# Mutating a nanobody against the ribonuclease P protein component

The target was the ribonuclease P protein component from Betaproteobacteria: MRTVRLTKPAQFEAVLAGGRRTGSRCFLARALPNAGAGPRLGLIVGKKVAPRAVDRNRVRRLVRIVHRQLAVELDALDVVVQLRDSPRSRDNAALFKELQELLRGLLTSGGT

The starting nanobody, numbered sequentially along its chain, was: EVQLVESGGGLVQPGGSLRLSCAASGSISSNYFMAWYRQAPGKGRELVAGISSDGSIRYADSVKGRFTISRDNAKNTLYLQMNSLRPEDTAVYYCAFYDINPADEDWDLYWGQGTLVTVSS

Folding the sequences together gives this model.
Amino acid sequence: MRTVRLTKPAQFEAVLAGGRRTGSRCFLARALPNAGAGPRLGLIVGKKVAPRAVDRNRVRRLVRIVHRQLAVELDALDVVVQLRDSPRSRDNAALFKELQELLRGLLTSGGT
Amino acid sequence: EVQLVESGGGLVQPGGSLRLSCAASGSISSNYFMAWYRQAPGKGRELVAGISSDGSIRYADSVKGRFTISRDNAKNTLYLQMNSLRPEDTAVYYCAFYDINPADEDWDLYWGQGTLVTVSS
């Protein structure tokens, strides 16, 4: 399956405007159903929250890995993940677990 | 880098009108959207209205028919005309600019300082 990114302003804006949200210590996520386009991911990794490029690249890689791992479960969703607090106090294992819980939280509204 | 400066907030009676402005400066790509958000006391920031680089416009349901977003491309200025204002519209209004970073395929997000709108009888 090809990697699909939210790169069109209208798609990105739609998720921000109407997507259901969930949060964690370092992240905010929103998800909006799409028309069967498969799982798509948009990222916001701002310099104010993570001034160092190494931290921003670490976050991008981890989010993309977790999103790909959950791609079947996130099928037909446009997801935006925003970094909202510094990742420097958290190692990769902690961020990975946090992101898994965050993205799985986007699925709980439809389940028992 | 983009800088955003909001203006036009103030105190107004219910039923009144205000026009907010957001002047954008700096490097602006061809693939972006600009938006107004608001944050009431004790609440999170919410989208009010947005306009993308292709001219597509969105409104929050709570403001449809009362608020109008527009953009002056020559001045890189975003406007929000707010009519029929209600006490629940009281908030700090923020201009936001979202720009896609082609190298990393993520979004750069810029915020203005905010402008306070108070609707009180």

Every structure and binding outcome described here was predicted by computation rather than measured.

1. The first step was E105G, in CDR3, where Glu105 formed a salt bridge with target Arg5. Introducing it raised the predicted affinity, and the variant became the template. Gly105 only grazed Arg5, but binder Asp104 gained a backbone hydrogen bond to that arginine, while giving up packing on target Arg60, and Asp106 gained a salt bridge with target Arg64. Glycine's flexibility may have let the neighbouring aspartates settle more favourably.

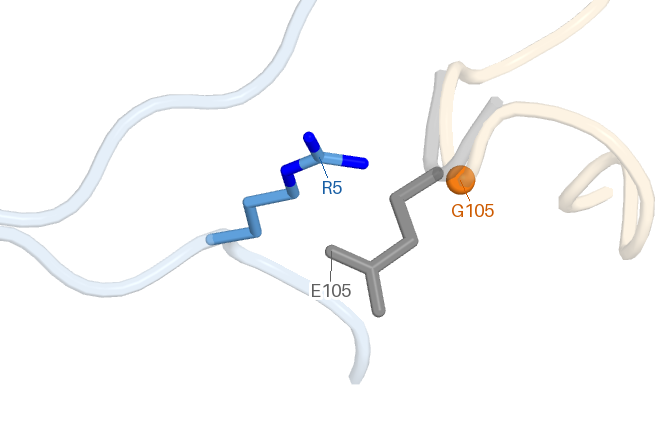
E105G beside target Arg5, with the old side chain gray, the new one orange and the target blue. These views use one predicted model apiece and draw its polar contacts as dashes; the description keeps to bonds found in a majority of the models.

2. Y32G/F33L changed CDR1, where Tyr32 brushed target Pro9 and Phe33 packed against target Glu13. What the pair did, basically, was reduce predicted binding sharply. No reliable pose emerged. Removing both rings may have undermined the loop, but neither mutation was tested alone.

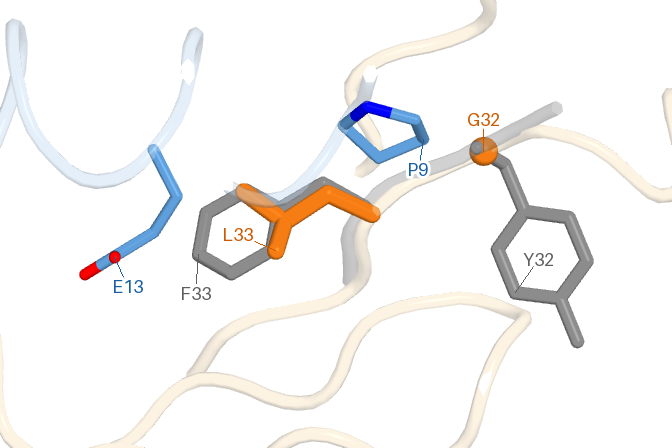
Y32G/F33L laid onto the earlier pose, with target Pro9 and Glu13.

3. D106Y replaced a CDR3 aspartate that packed on target Leu43 and Arg60 and formed salt bridges with Arg60 and Arg64. The variant was predicted to be a far weaker binder than the template. It could not be placed with confidence, and a bulky neutral ring probably made a poor substitute for a compact charge beside these arginines.

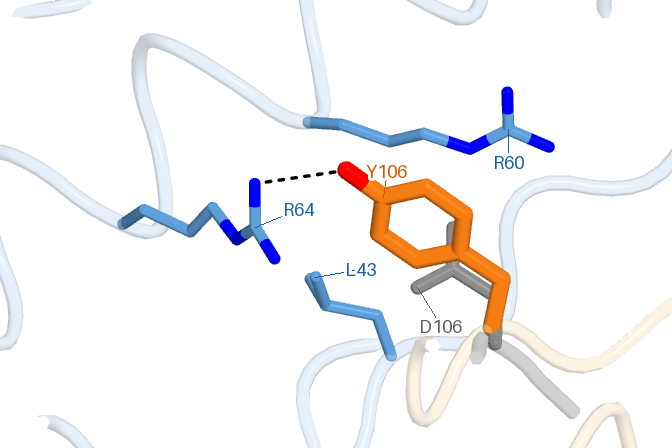
D106Y with target Leu43, Arg60 and Arg64.

4. L109F altered the CDR3 leucine resting on Ile44, in a target strand. Against the template, its predicted binding was judged worse. Phe109 still packed on Ile44, so the contacts did not explain the loss.

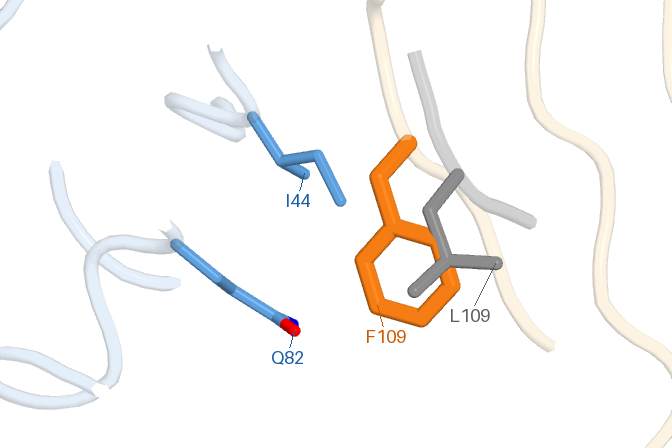
L109F with target Ile44 and Gln82.

5. D106E lengthened the aspartate that paired with target Arg60 and Arg64 by one methylene. Owing to this mutation, the modelled complex weakened greatly, leaving no trustworthy pose. Since the charge was preserved, this result and the tyrosine's suggested that the site also needed aspartate's short reach.

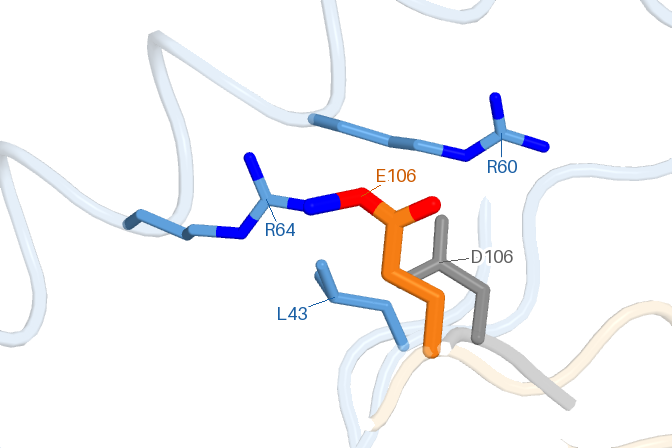
D106E with target Leu43, Arg60 and Arg64.

6. S53M/R58K fell in CDR2, where Ser53 skimmed target Pro9 and Arg58 both packed on and formed a salt bridge with target Glu13. Introducing the pair greatly lowered the predicted affinity. Without a dependable pose, the added bulk of methionine could not be separated from the loss of arginine's broad guanidinium group.

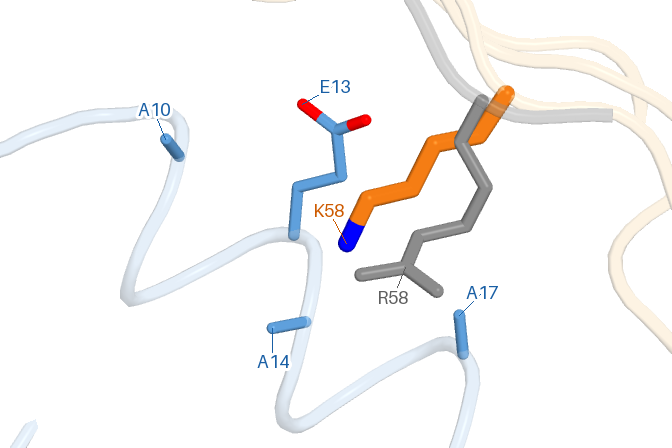
R58K with target Ala10, Glu13, Ala14 and Ala17.

7. S56G/R58G removed that same arginine along with Ser56, which lightly touched target Ala10. Its effect, basically, was to reduce predicted binding. Gly56 made no lasting contact, and Gly58 offered only a backbone hydrogen bond to Glu13. Binder Phe33 picked up target Phe12, and Asp54 reached target Pro9 and the Ala10 backbone, but these gains apparently did not offset the lost side chains or a looser loop.

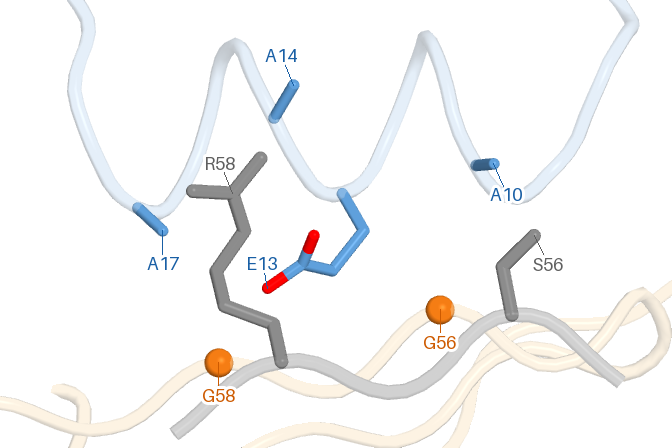
S56G/R58G with target Ala10, Glu13, Ala14 and Ala17.

8. N31L/D104W combined mutations in CDR1 and CDR3. Asn31 packed on target Pro9, while Asp104 had a salt bridge with target Arg60 and backbone hydrogen bonds to Arg5 and Arg64. The variant was a far weaker binder than the template in the prediction. Leu31 kept Pro9, and Trp104 kept the Arg5 bond and lay against target Asn57 and Arg60. However, the other Asp104 bonds vanished, as did the bridge from Asp106 to Arg64. Lost charge pairing seemed the likeliest cause, although N31L may have contributed.

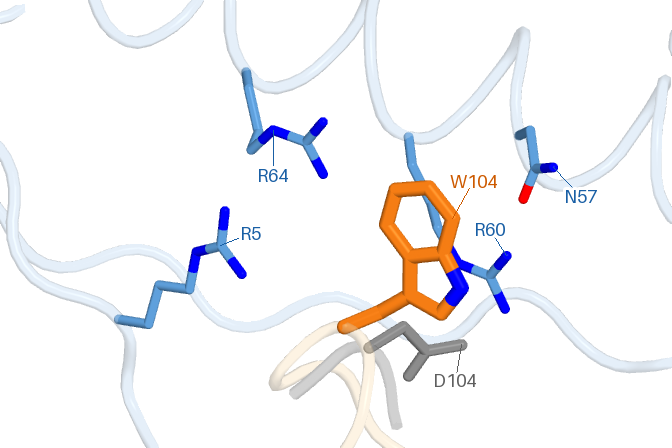
D104W with target Arg5, Asn57, Arg60 and Arg64.

9. G105E/L109W restored the glutamate where Gly105 grazed target Arg5 and enlarged the leucine lying on target Ile44. Its predicted binding was judged far worse than the template's, and no convincing pose was found. Both mutations were suspect, since the first undid a gain and the second put an even larger ring where phenylalanine had fared poorly.

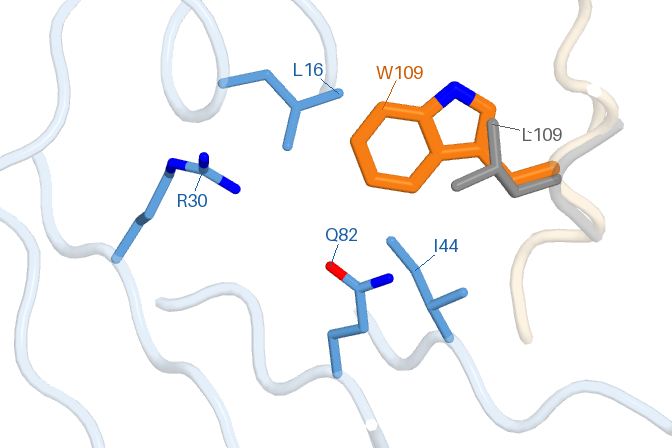
L109W with target Leu16, Arg30, Ile44 and Gln82.

10. S52T/I100L changed CDR2 Ser52, which packed on target Pro9, and CDR3 Ile100, which packed on target Thr7. Owing to the pair, the modelled complex strengthened, and this became the template. Thr52 covered Glu13 as well as Pro9, while Leu100 stayed on Thr7. Threonine's extra methyl may have improved the fit enough to outweigh lost CDR3 contacts with target Lys8, Arg60 and Arg64, but its contribution was not isolated.

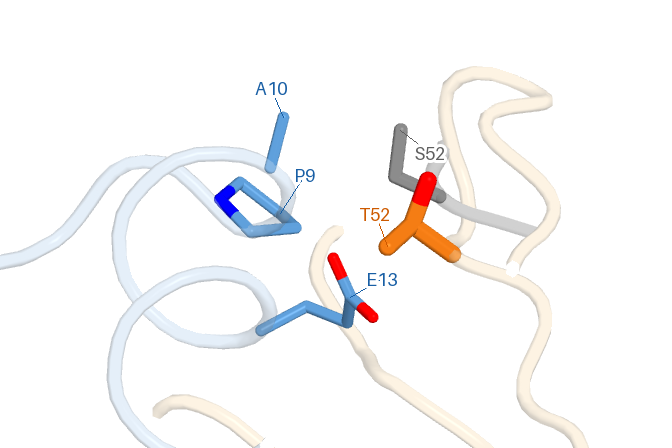
S52T with target Pro9, Ala10 and Glu13.

11. W107Y replaced a CDR3 tryptophan that packed on target Thr7, Pro9 and Phe12, donated a hydrogen bond to the Leu6 backbone and paired main chain to main chain with Leu43. Introducing it lowered the predicted affinity by a wide margin. Tyr107 kept Pro9, Phe12 and Leu43 and added a backbone bond to target Val45, but lost Leu6 and Thr7. Despite some gains nearby, binder Tyr98, Leu100 and Asp106 each lost a contact. The indole's breadth and its NH group probably anchored the loop in a way that tyrosine could not.

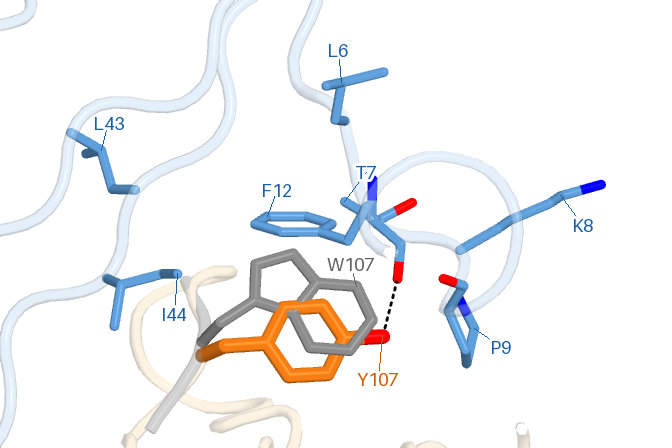
W107Y with target Leu6, Thr7, Lys8, Pro9, Phe12, Leu43 and Ile44.

12. F33H/P102E changed Phe33, by then packed on target Glu13 and Leu16, and Pro102, a CDR3 residue with no stable target contact. What the pair did was boost predicted binding, and both mutations entered the template. The pose shifted, putting His33 on target Pro9, while Glu102 still had no steady partner. Binder Tyr98 gained a hydrogen bond to Glu13, Arg58 reached target Ala10, and framework Tyr37 replaced Leu47 on target Ala17, though Asn31 and Thr52 each lost a contact. Either the new seating or a freer, more acidic CDR3 could have helped.

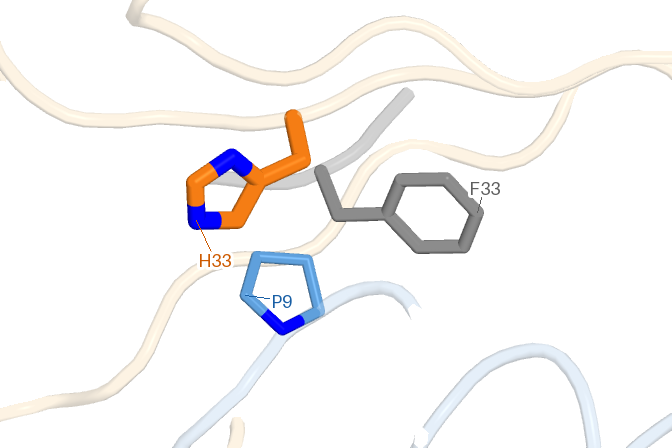
F33H beside target Pro9, with the old binder laid onto the new pose.

13. I51L/Y98R changed CDR2 Ile51, which just reached target Glu13, and CDR3 Tyr98, which packed on target Pro9, Phe12 and Glu13 and hydrogen-bonded to the last. The variant was expected to bind far more weakly than the template, and its pose was unresolved. Putting a charge in place of a ring against nonpolar residues was a plausible cause, though I51L could not be cleared.

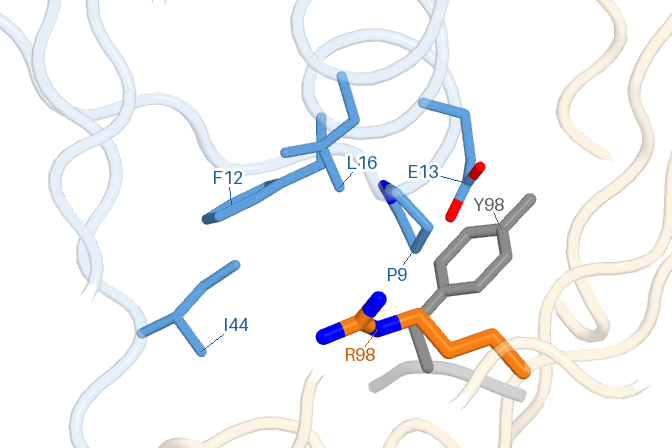
Y98R with target Pro9, Phe12, Glu13, Leu16 and Ile44.

14. G50I/L100V enlarged CDR2 Gly50, in glancing contact with target Glu13, and shortened Leu100, which sat on target Thr7. Compared with the template, its predicted binding was judged far worse. No credible pose was obtained, so crowding by isoleucine and insufficient reach by valine both remained possible explanations.

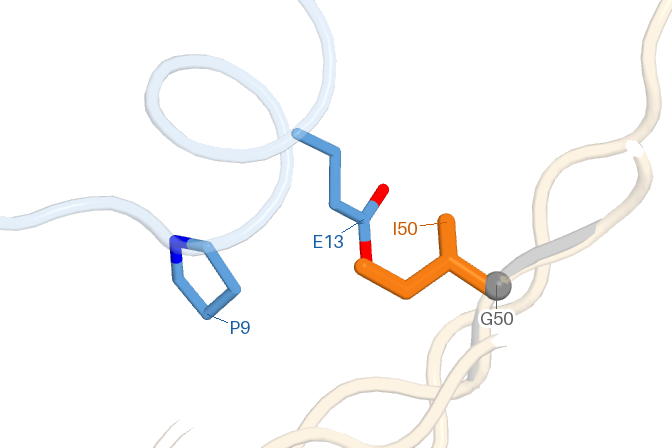
G50I laid onto the earlier pose, with target Pro9 and Glu13.

15. H33M replaced the CDR1 histidine packed on target Pro9. Owing to this mutation, the predicted complex strengthened, giving a new template. The pose shifted again, and Met33 lay across target Phe12, Glu13 and Leu16. Binder Asn31 and Leu47 regained Pro9 and Ala17, and Ile51 made a backbone hydrogen bond to Glu13, while the contacts that Tyr37, Arg58 and Tyr98 had gained in step 12 disappeared. A flexible, nonpolar side chain probably followed this helical surface better than histidine did.

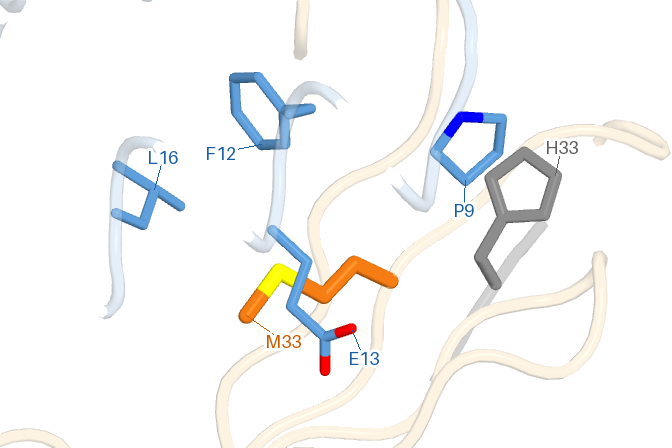
H33M with target Pro9, Phe12, Glu13 and Leu16.

16. D99E/L100F changed adjacent CDR3 residues, of which Asp99 had no persistent target contact and Leu100 packed on target Thr7. Introducing the pair raised the predicted affinity, and both were kept. Glu99 still made no steady contact, and Phe100 remained on Thr7. Binder Asp104 and Trp107 regained packing on target Arg60 and Lys8, and Gly105 made a backbone hydrogen bond to Arg64. The Arg58 salt bridge to Glu13 and the Asp104 bond to Arg5 were lost. CDR3 may have seated better, though neither mutation could be credited alone.

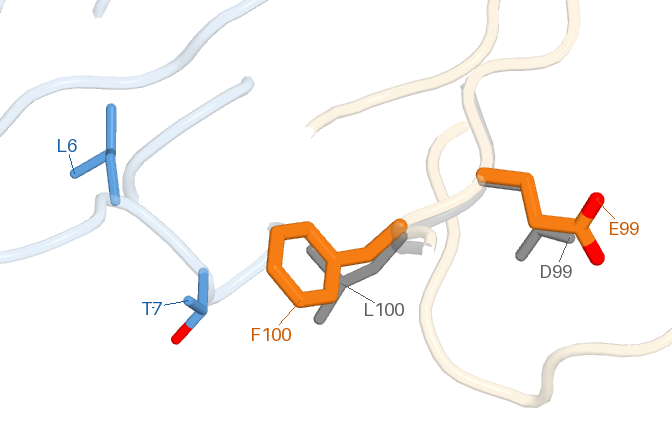
D99E/L100F with target Leu6 and Thr7.

The best design carried F33M/S52T/D99E/I100F/P102E/E105G and was predicted, with a confidently modelled interface, to bind far better than the starting nanobody: EVQLVESGGGLVQPGGSLRLSCAASGSISSNYMMAWYRQAPGKGRELVAGITSDGSIRYADSVKGRFTISRDNAKNTLYLQMNSLRPEDTAVYYCAFYEFNEADGDWDLYWGQGTLVTVSS

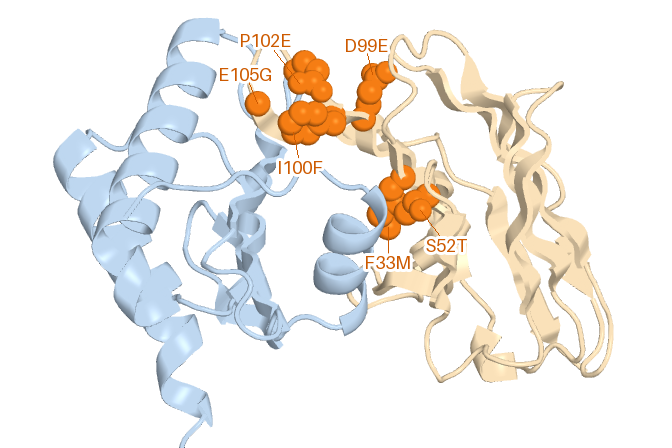
The final complex, with the target pale blue, the binder pale orange and the side chains that differ from the start as orange spheres.

Against this target, the predictions favoured a binder anchored by CDR3. Trp107 covered target Thr7 through Pro9 and Phe12 while bonding to the Leu6 and Leu43 backbones. Short acidic side chains at binder positions 104 and 106 met target Arg60, with glycine between them, and leucine at 109 suited target Ile44. Along the target helix from Pro9 to Ala17, the preferred design had flexible, nonpolar Met33, aromatic Tyr98, small Thr52 and long Arg58, with Phe100 on nearby Thr7, although only Met33 among these was tested singly. The predictions argued against lengthening or neutralising Asp106, shrinking Trp107 and placing a ring at 109. Less certainly, because the mutations came in pairs, they also disfavoured bulk at 50, 53 or 104, stripping the CDR1 rings, and replacing Arg58 or Tyr98.